# Antibody design against the Axin-1 DIX domain

The target is the DIX domain of mouse Axin-1.

Target sequence: CDSIVVAYYFCGEPIPYRTLVRGRAVTLGQFKELLTKKGSYRYYFKKVSDEFDCGVVFEEVREDEAVLPVFEEKIIGKVEKVD

Starting antibody Fv, numbered sequentially along each chain: VH: EVQLVESGGGLVQPGGSLRLSCAASGFKFSLYSLNWVRQAPGKGLEWVGEIGNNLGIITTHYAESVKGRFTISRDDSKNSLYLQMNSLKTEDTAVYYCARVLFGNTPHGLFQDGQGPWGQGTTVTVSS VL: DIVMTQTPLSLSVTPGQPASISCKSSQSLLFKDEFTLLNWVLQKPGQSPQRLIYEASFRDSGVPDRFSGSGSGTDFTLKISRVEAEDVGVYYCMQELDWITFGQGTKLEIK

Modelled complex:
Amino acid sequence: CDSIVVAYYFCGEPIPYRTLVRGRAVTLGQFKELLTKKGSYRYYFKKVSDEFDCGVVFEEVREDEAVLPVFEEKIIGKVEKVD
Amino acid sequence: EVQLVESGGGLVQPGGSLRLSCAASGFKFSLYSLNWVRQAPGKGLEWVGEIGNNLGIITTHYAESVKGRFTISRDDSKNSLYLQMNSLKTEDTAVYYCARVLFGNTPHGLFQDGQGPWGQGTTVTVSS
Amino acid sequence: DIVMTQTPLSLSVTPGQPASISCKSSQSLLFKDEFTLLNWVLQKPGQSPQRLIYEASFRDSGVPDRFSGSGSGTDFTLKISRVEAEDVGVYYCMQELDWITFGQGTKLEIK
């Protein structure tokens, strides 16, 4: 079945939250529907990158319609509070 | 709050056709896979099929018992889900429910409503 | 298709007493070694179905803590620690690993 594991670190917490989303791809808008905590946040997602020799970056995604990057068959997010 | 309201049921003869509708509110409809589930009189629940929206690509899947006869569609601009039923058989007699499905939360995000309330159902009777 | 088998198919329980419902799947419901894609659904008399438990053991919002789910792999159990009159209805296990399949249902009655 087409499901994607979604995990995210919330505001510096060391243990990530995890769940599944049905589909082959997840948008930022869909990701936001998984959050239960209200507030203003910035959203970063782990991605393989050729731009740096480390090969991995956390890319900020701002557009609700944007497809989230996948890392090792998972969406790995970092949610940071604004202010 | 999440609401799903089915309509369009009725009495139809074997071989006939019927179109069911499901009006949704209280959630961002375009983000969810939607399902039809039915329940024959005195019987248990049976999944009929699912329609998803993957980056604007609509995907559908059907239970073997209805494949080729039933078609699921959606209109995200109207928050509406449809079930077109053709070549109806007496065994298609049931109450038909629409439901959304999103998998649950992690252990750290306890008690998230992943399926929301199901609709009240609409009754289809296939009888000669 | 994944076949879901429930036992018993009906229960008659004195109020205040526990109840237990078993569900077996024809294959493991473990997804990516992390998620057990098993739900418990209740249909009360005259009402549409509603989910009680997701991922085998997590209660949906508003579900009393007298309901608990357990199990893994292919064997799952729903327990009600003290049955109340409002608990009457038909309970279904439901898998979401390979589309959706329901168990046959377990009818819970008082007395």
């Amino acid at each position: 079945c087409d499901s994607i594991v979604v995990a995210y670190y919330f505001c510096g917490e060391p243990i990530p939250y995890r769940t599944l989303v049905r589909g082959r791809a997840v948008t930022l808008g869909q990701f936001k529907e998984l959050l239960t905590k209200k507030g203003s946040y910035r959203y970063y997602f782990k991605k393989v990158s050729d731009e740096f020799d480390c090969g991995v970056v956390f890319e900020e995604v701002r557009e609700d319609e944007a497809v989230l990057p996948v890392f090792e068959e998972k969406i790995i997010g970092k949610v940071e509070k604004v202010d | 709050e999440v609401q799903l309201v089915e309509s369009g049921g009725g009495l139809v003869q074997p071989g006939g056709s019927l179109r069911l509708s499901c009006a949704a509110s209280g959630f961002k409809f375009s983000l969810y896979s939607l399902n039809w589930v039915r329940q024959a009189p005195g019987k248990g629940l049976e999944w009929v099929g699912e329609i998803g929206n993957n980056l604007g690509i609509i995907t559908t899947h059907y239970a073997e018992s209805v494949k080729g006869r039933f078609t699921i569609s959606r209109d995200d601009s109207k928050n509406s889900l449809y079930l077109q039923m053709n070549s109806l058989k007496t065994e298609d007699t049931a109450v038909y429910y629409c439901a959304r499905v999103l998998f649950g939360n992690t252990p750290h995000g306890l008690f998230q409503d992943g399926q929301g309330p199901w609709g009240q159902g609409t009754t289809v009777t296939v009888s000669s | 298709d994944i076949v879901m088998t429930q036992t018993p198919l009906s229960l008659s329980v004195t109020p205040g007493q526990p109840a237990s419902i078993s569900c077996k799947s024809s294959q493991s419901l473990l997804f990516k070694d992390e998620f057990t894609l098993l739900n418990w659904v209740l249909q009360k008399p005259g009402q549409s179905p509603q989910r009680l438990i997701y991922e085998a053991s997590f209660r949906d919002s508003g579900v009393p803590d007298r309901f608990s789910g357990s199990g893994s792999g292919t064997d799952f159990t729903l327990k009600i620690s003290r049955v109340e009159a409002e608990d009457v209805g038909v309970y279904y296990c439901m898998q979401e690993l390979d589309w959706i399949t329901f168990g046959q249902g377990t009818k819970l009655e008082i007395k």

All structures and outcomes here are computed predictions, not experimental measurements.

## Step 1: Heavy Leu55 to Gly

The starting antibody has no reliably modelled position on the target. What happens when heavy Leu55, in CDR-H2, becomes Gly?

Prediction: The design ranks far higher and becomes the baseline. Heavy Gly55 forms a backbone-to-backbone hydrogen bond with target Ala25. Shedding the side chain probably lets the loop bend or approach closely enough to make it.

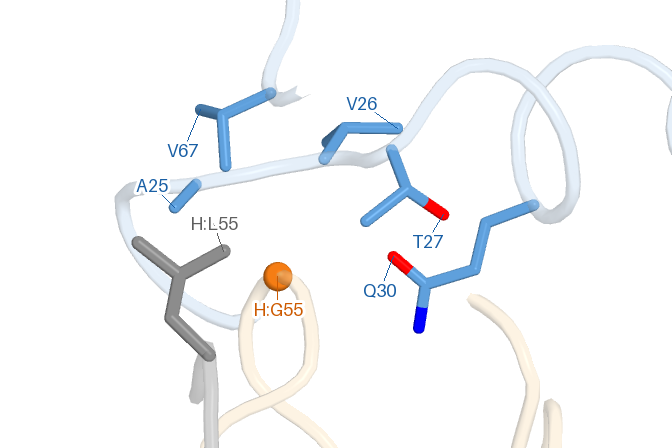
Heavy Leu55 (gray) to Gly (orange), with target Ala25, Thr27 and Gln30 in blue. The close-ups each come from a single predicted structure, whose polar contacts are dashed; a bond that most other predictions lack is treated as absent in the text.

## Step 2: Heavy Tyr32 to Phe, light Trp99 to Leu

Heavy Tyr32 (CDR-H1) rests against target Glu33 and hydrogen-bonds to it, while light Trp99 (CDR-L3) lies against target Arg22. How do Phe and Leu compare?

Prediction: They are far inferior by the score, so the baseline stays. Heavy Phe32 still meets target Glu33 but has no hydroxyl to bond with it, light Leu99 only grazes target Arg22, and the antibody shifts. The lost hydrogen bond is a plausible cause, though neither mutation is tested alone.

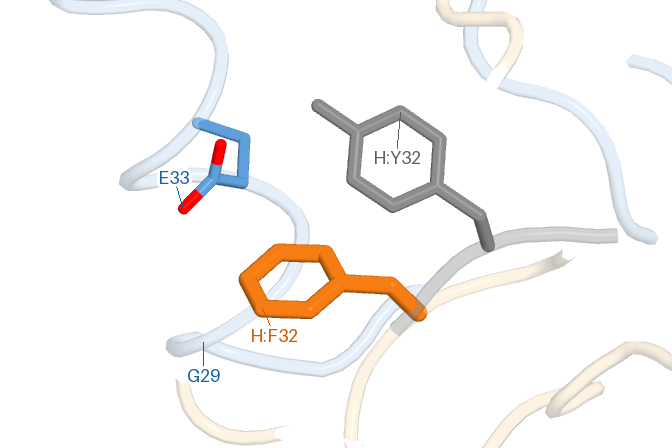
Heavy Tyr32 to Phe, beside target Gly29 and Glu33.

## Step 3: Heavy Asn54 to Leu, heavy Gly55 to Phe

In CDR-H2, heavy Asn54 brushes target Arg22, Gly23 and Ala25, and heavy Gly55 bonds to that alanine's backbone. What if they become Leu and Phe?

Prediction: The pair ranks far lower and is dropped. The antibody can no longer be placed with confidence. Bulk at heavy position 55 may again obstruct the loop's approach.

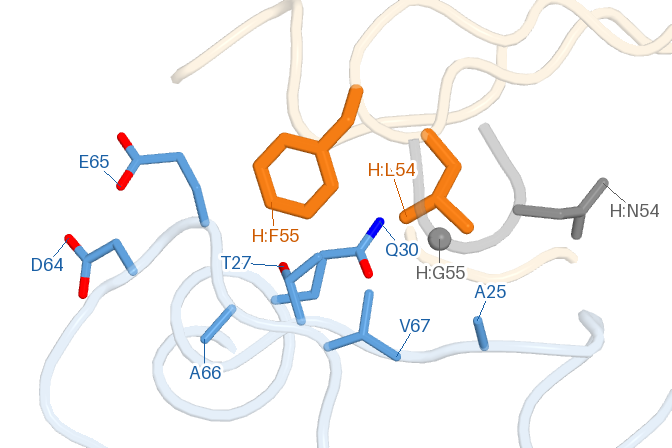
Heavy Asn54 to Leu and Gly55 to Phe near target Ala25, Thr27 and Val67, with the old binder overlaid on the new pose.

## Step 4: Heavy Leu31 to Tyr, heavy Gly52 to Leu

Heavy Leu31 (CDR-H1) sits against target Gly29, Gln30 and Glu33; heavy Gly52 (CDR-H2) has no consistent partner. What do Tyr and Leu do here?

Prediction: This design ranks higher, and both mutations carry forward. Heavy Tyr31 preserves the old contacts, including a backbone hydrogen bond to target Gln30, while heavy Leu52 reaches target Asp2 and Arg22. Filling unused space may explain the gain, but the credit belongs to the pair.

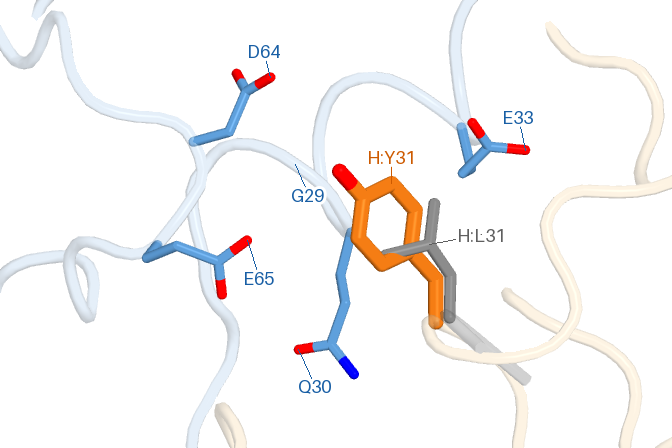
Heavy Leu31 to Tyr, with target Gly29, Gln30 and Glu33.

## Step 5: Heavy Gly55 to Lys, heavy Phe103 to Tyr

Heavy Gly55 bonds to target Ala25, and heavy Phe103 (CDR-H3) leans on target Gln30. What follows from Lys and Tyr?

Prediction: The result ranks lower and is set aside. In a shifted pose, heavy Lys55 bonds to the backbone of target Glu65, and heavy Tyr103 to that of target Ile4, Leu20 and Val21. These bonds apparently cannot offset losing the Ala25 bond and the salt bridge from heavy Lys28 to target Glu33.

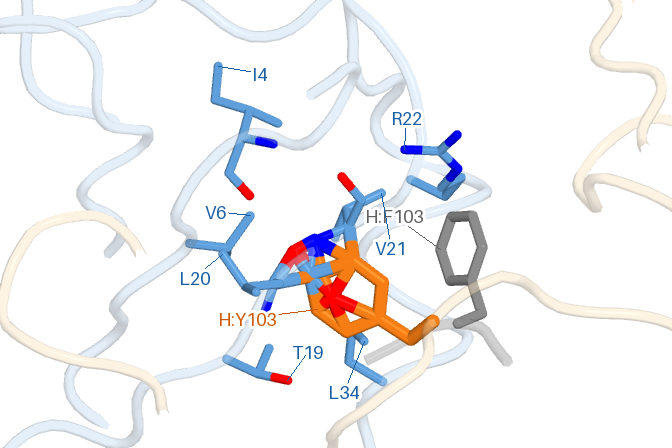
Heavy Phe103 to Tyr, among target Ile4, Leu20, Val21 and Arg22.

## Step 6: Heavy Tyr32 to Gln, heavy Leu110 to Lys

Heavy Tyr32 hydrogen-bonds to target Glu33, while heavy Leu110 (CDR-H3) skims target Thr36. How do Gln and Lys fare?

Prediction: By the score they are inferior, and neither is kept. Heavy Lys110 remains peripheral. Target Glu33 touches heavy Gln32 without a hydrogen bond and loses its salt bridge to heavy Lys28, suggesting that tyrosine's reach and hydroxyl organize this patch.

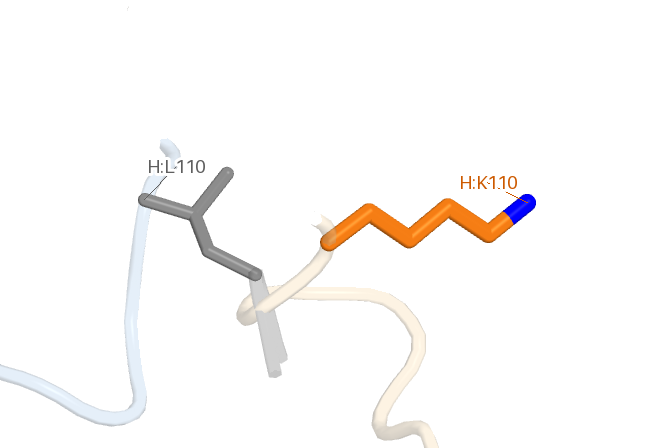
Heavy Leu110 to Lys, with the old binder overlaid on the new pose and no target residue near enough to draw.

## Step 7: Heavy Pro107 to Arg, light Glu34 to Gln, light Leu37 to Ile

Heavy Pro107 (CDR-H3) has no stable contact. In CDR-L1, light Glu34 forms a salt bridge with target Arg18, and light Leu37 meets target Leu20. What comes of Arg, Gln and Ile?

Prediction: The trio ranks lower, leaving the baseline unchanged. Heavy Arg107 finds no partner, light Ile37 keeps its contact, and light Gln34 only brushes target Val5, Arg18 and Lys74. Removing a negative charge beside two basic residues is the likeliest cost.

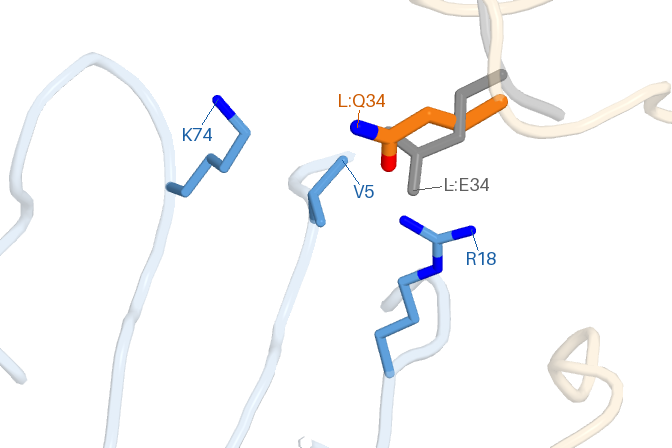
Light Glu34 to Gln, near target Val5, Arg18 and Lys74.

## Step 8: Heavy Asn54 to Asp, heavy Phe103 to Leu

Heavy Asn54 now bonds to the backbone of target Arg24, and heavy Phe103 contacts target Gln30. What changes with Asp and Leu?

Prediction: Superior by the score, this becomes the baseline. Heavy Asp54 nestles against target Gly23 and Arg24 and bonds to the backbone of both Arg24 and Ala25. Heavy Leu103 spans target Gln30 and Glu33. A carboxylate suits backbone NH groups, and leucine may fit better than a ring; either could contribute.

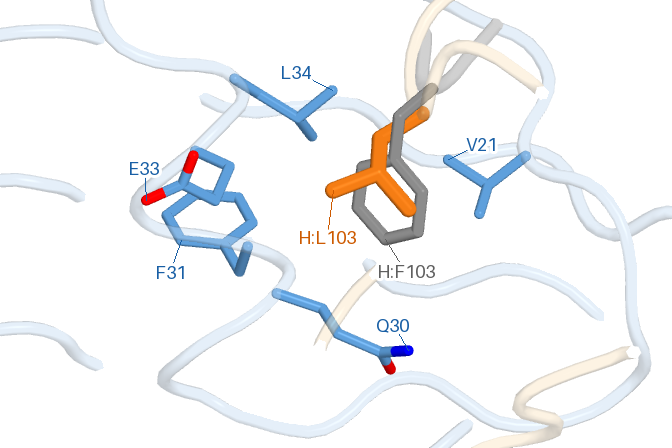
Heavy Phe103 to Leu, beside target Gln30, Glu33 and Leu34.

## Step 9: Heavy Gly55 to Asp, heavy Leu103 to Phe, light Phe31 to Arg

Heavy Gly55 holds target Ala25, heavy Leu103 meets target Gln30 and Glu33, and light Phe31 (CDR-L1) covers target Cys1, Ser3 and Leu20. What if they become Asp, Phe and Arg?

Prediction: The design ranks lower and is discarded. The pose moves: heavy Asp55 makes only glancing contact, heavy Phe103 lands on target Cys1, Ser3 and Arg22, and light Arg31 bonds to the backbone of target Ser3. Lost bonds to target Ala25, Gln30 and Glu33 probably outweigh the gains.

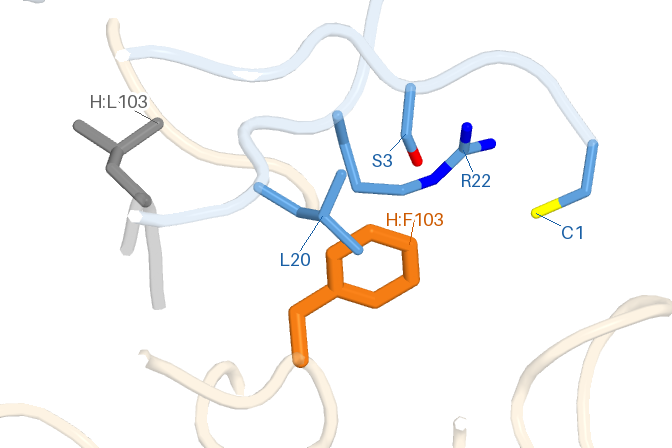
Heavy Leu103 to Phe near target Cys1, Ser3 and Arg22, with the old binder overlaid on the new pose.

## Step 10: Light Asp98 to Ser

Light Asp98 (CDR-L3) makes no lasting target contact. What is the effect of Ser?

Prediction: The ranking is essentially unchanged, and the baseline stands. Light Ser98 just reaches target Cys1. The position seems marginal, and contacts gained and lost elsewhere may cancel.

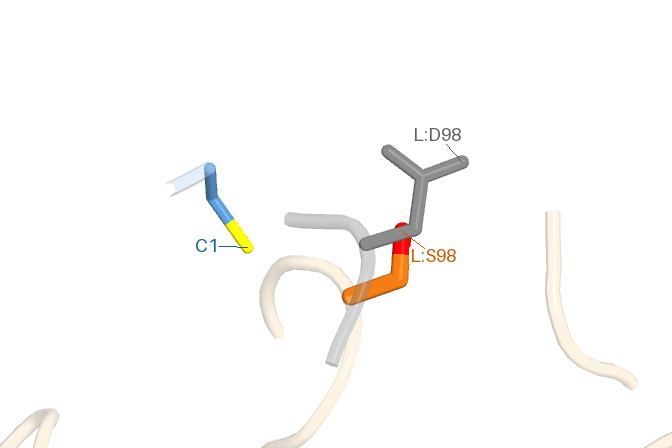
Light Asp98 to Ser, beside target Cys1.

## Step 11: Heavy Leu102 to Pro, light Trp99 to Leu

Heavy Leu102 (CDR-H3) lacks a regular partner, and light Trp99 now only skims target Asp2 and Arg22. How do Pro and Leu perform?

Prediction: They rank slightly higher and are retained. Heavy Pro102 has no partner either, and light Leu99 grazes target Arg22. These contacts do not explain the gain, though proline may stiffen the loop. Tolerance of light Leu99 here points toward heavy Phe32 as the problem in step 2, albeit on a different baseline.

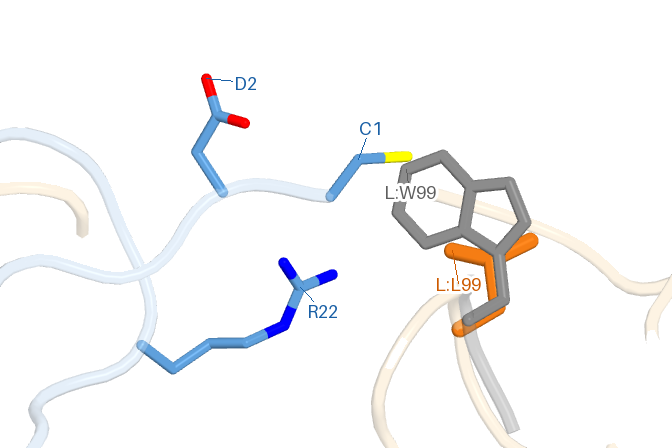
Light Trp99 to Leu, with target Cys1, Asp2 and Arg22.

## Step 12: Heavy Leu110 to Asp, heavy Phe111 to Asp, light Lys32 to Asp

Heavy Leu110 and Phe111 (CDR-H3) now cover a hydrophobic patch including target Tyr8, Phe10, Tyr17 and Leu35. Light Lys32 (CDR-L1) brushes target Ser3, Val5 and Glu73. What happens when all become Asp?

Prediction: The design is slightly superior by the score and takes over as baseline. Heavy Asp110 hydrogen-bonds to target Thr36, heavy Asp111 disengages, and light Asp32 forms a salt bridge with target Lys74. Heavy Thr106 and His108 occupy the patch, which, with the new charge pair, may compensate for the lost packing.

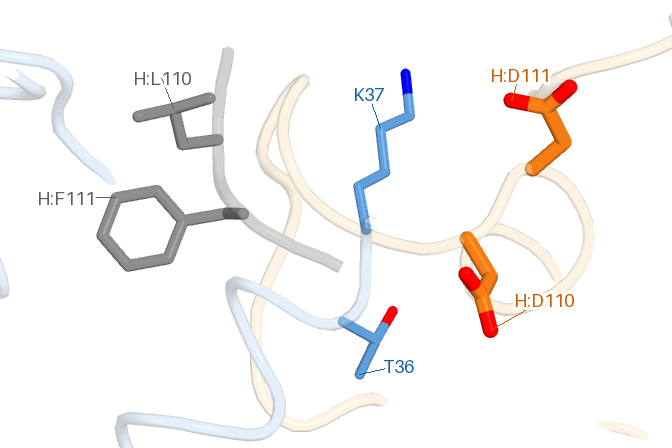
Heavy Leu110 and Phe111 to Asp near target Thr36 and Lys37, with the old binder overlaid on the new pose.

## Step 13: Heavy His108 to Lys, light Asp98 to Leu

Heavy His108 (CDR-H3) lies in that patch, bonding to target Tyr8, Thr36 and Lys37; light Asp98 grazes target Cys1. Where do Lys and Leu leave the design?

Prediction: It ranks about level, so neither mutation is adopted. Light Leu98 stays marginal. Heavy Lys108 bonds to the backbone of target Glu33, Leu34 and Leu35, perhaps an even trade for the aromatic contacts.

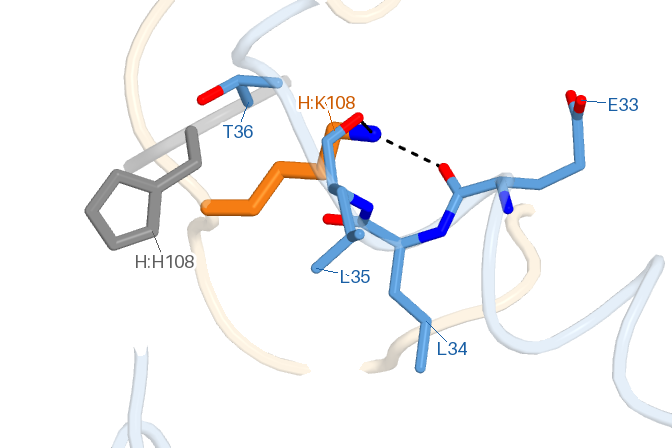
Heavy His108 to Lys near target Glu33 through Thr36, with the old binder overlaid on the new pose.

## Step 14: Heavy Asn105 to Gly, heavy Thr106 to Val, heavy Gly116 to Ser

In CDR-H3, the backbone of heavy Asn105 bonds to target Thr19. Heavy Thr106 contacts target Tyr8, Thr19 and Leu34, bonding to the leucine's backbone, and heavy Gly116 has no settled contact. What do Gly, Val and Ser bring?

Prediction: Together they rank lower and are not kept. Heavy Gly105 preserves its bond and heavy Ser116 remains unengaged, but heavy Val106 makes only faint contact. Its lack of threonine's hydroxyl plausibly loosens the loop.

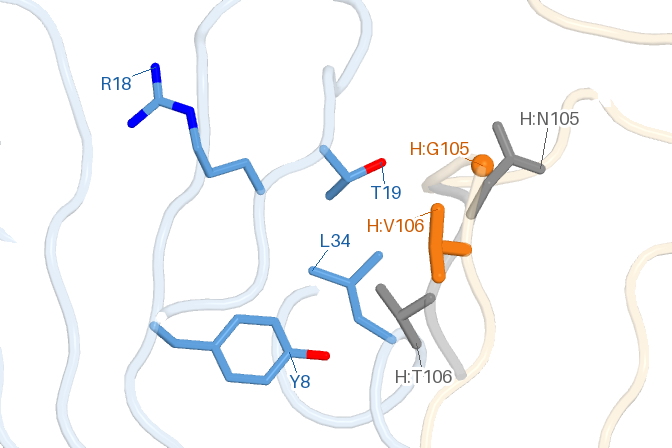
Heavy Asn105 to Gly and Thr106 to Val, with target Tyr8, Thr19 and Leu34.

## What does this target want from a binder?

The best design comes from step 12. It ranks far higher than the start and has a confidently predicted interface.

Final sequence: VH: EVQLVESGGGLVQPGGSLRLSCAASGFKFSYYSLNWVRQAPGKGLEWVGEILNDGGIITTHYAESVKGRFTISRDDSKNSLYLQMNSLKTEDTAVYYCARVPLGNTPHGDDQDGQGPWGQGTTVTVSS VL: DIVMTQTPLSLSVTPGQPASISCKSSQSLLFDDEFTLLNWVLQKPGQSPQRLIYEASFRDSGVPDRFSGSGSGTDFTLKISRVEAEDVGVYYCMQELDLITFGQGTKLEIK

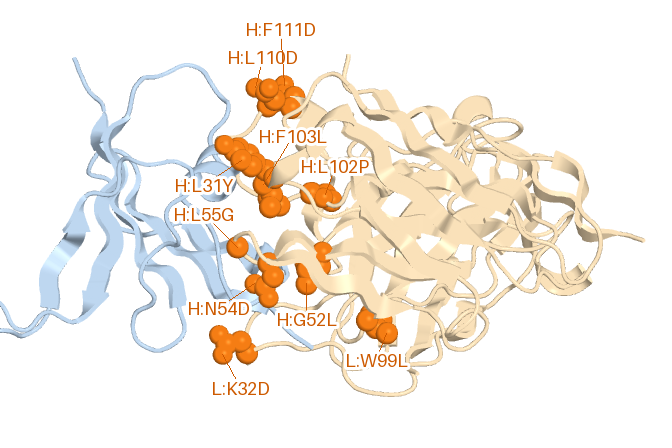
The final complex, with the target pale blue, the binder pale orange and side chains that differ from the start as orange spheres.

The predictions favor a firm hold on the target helix: heavy Lys28 and Tyr32 offer a positive charge and a hydroxyl to target Glu33, heavy Asn53 bonds to target Gln30, and heavy Tyr31 and Leu103 lie against both. At the neighboring target loop, they favor heavy Asp54 and tiny Gly55 for backbone bonds, with acidic heavy Glu50 and nonpolar Leu52 at target Arg22.

In the favored model, heavy residues 105 to 110 combine hydrogen bonds with packing, placing polar Thr106 and His108 against target Tyr8. Hydrophobic light Phe31, Phe35 and Leu37 surround target Leu20, while acidic light Asp32 and Glu34 pair with target Lys74 and Arg18.

The predictions disfavor designs that add a side chain at heavy 55, remove the hydroxyl at heavy 32 or 106, or neutralize light 34. Of these preferences, only Gly over Leu at heavy 55 is isolated by a single mutation; the rest are inferred from combinations.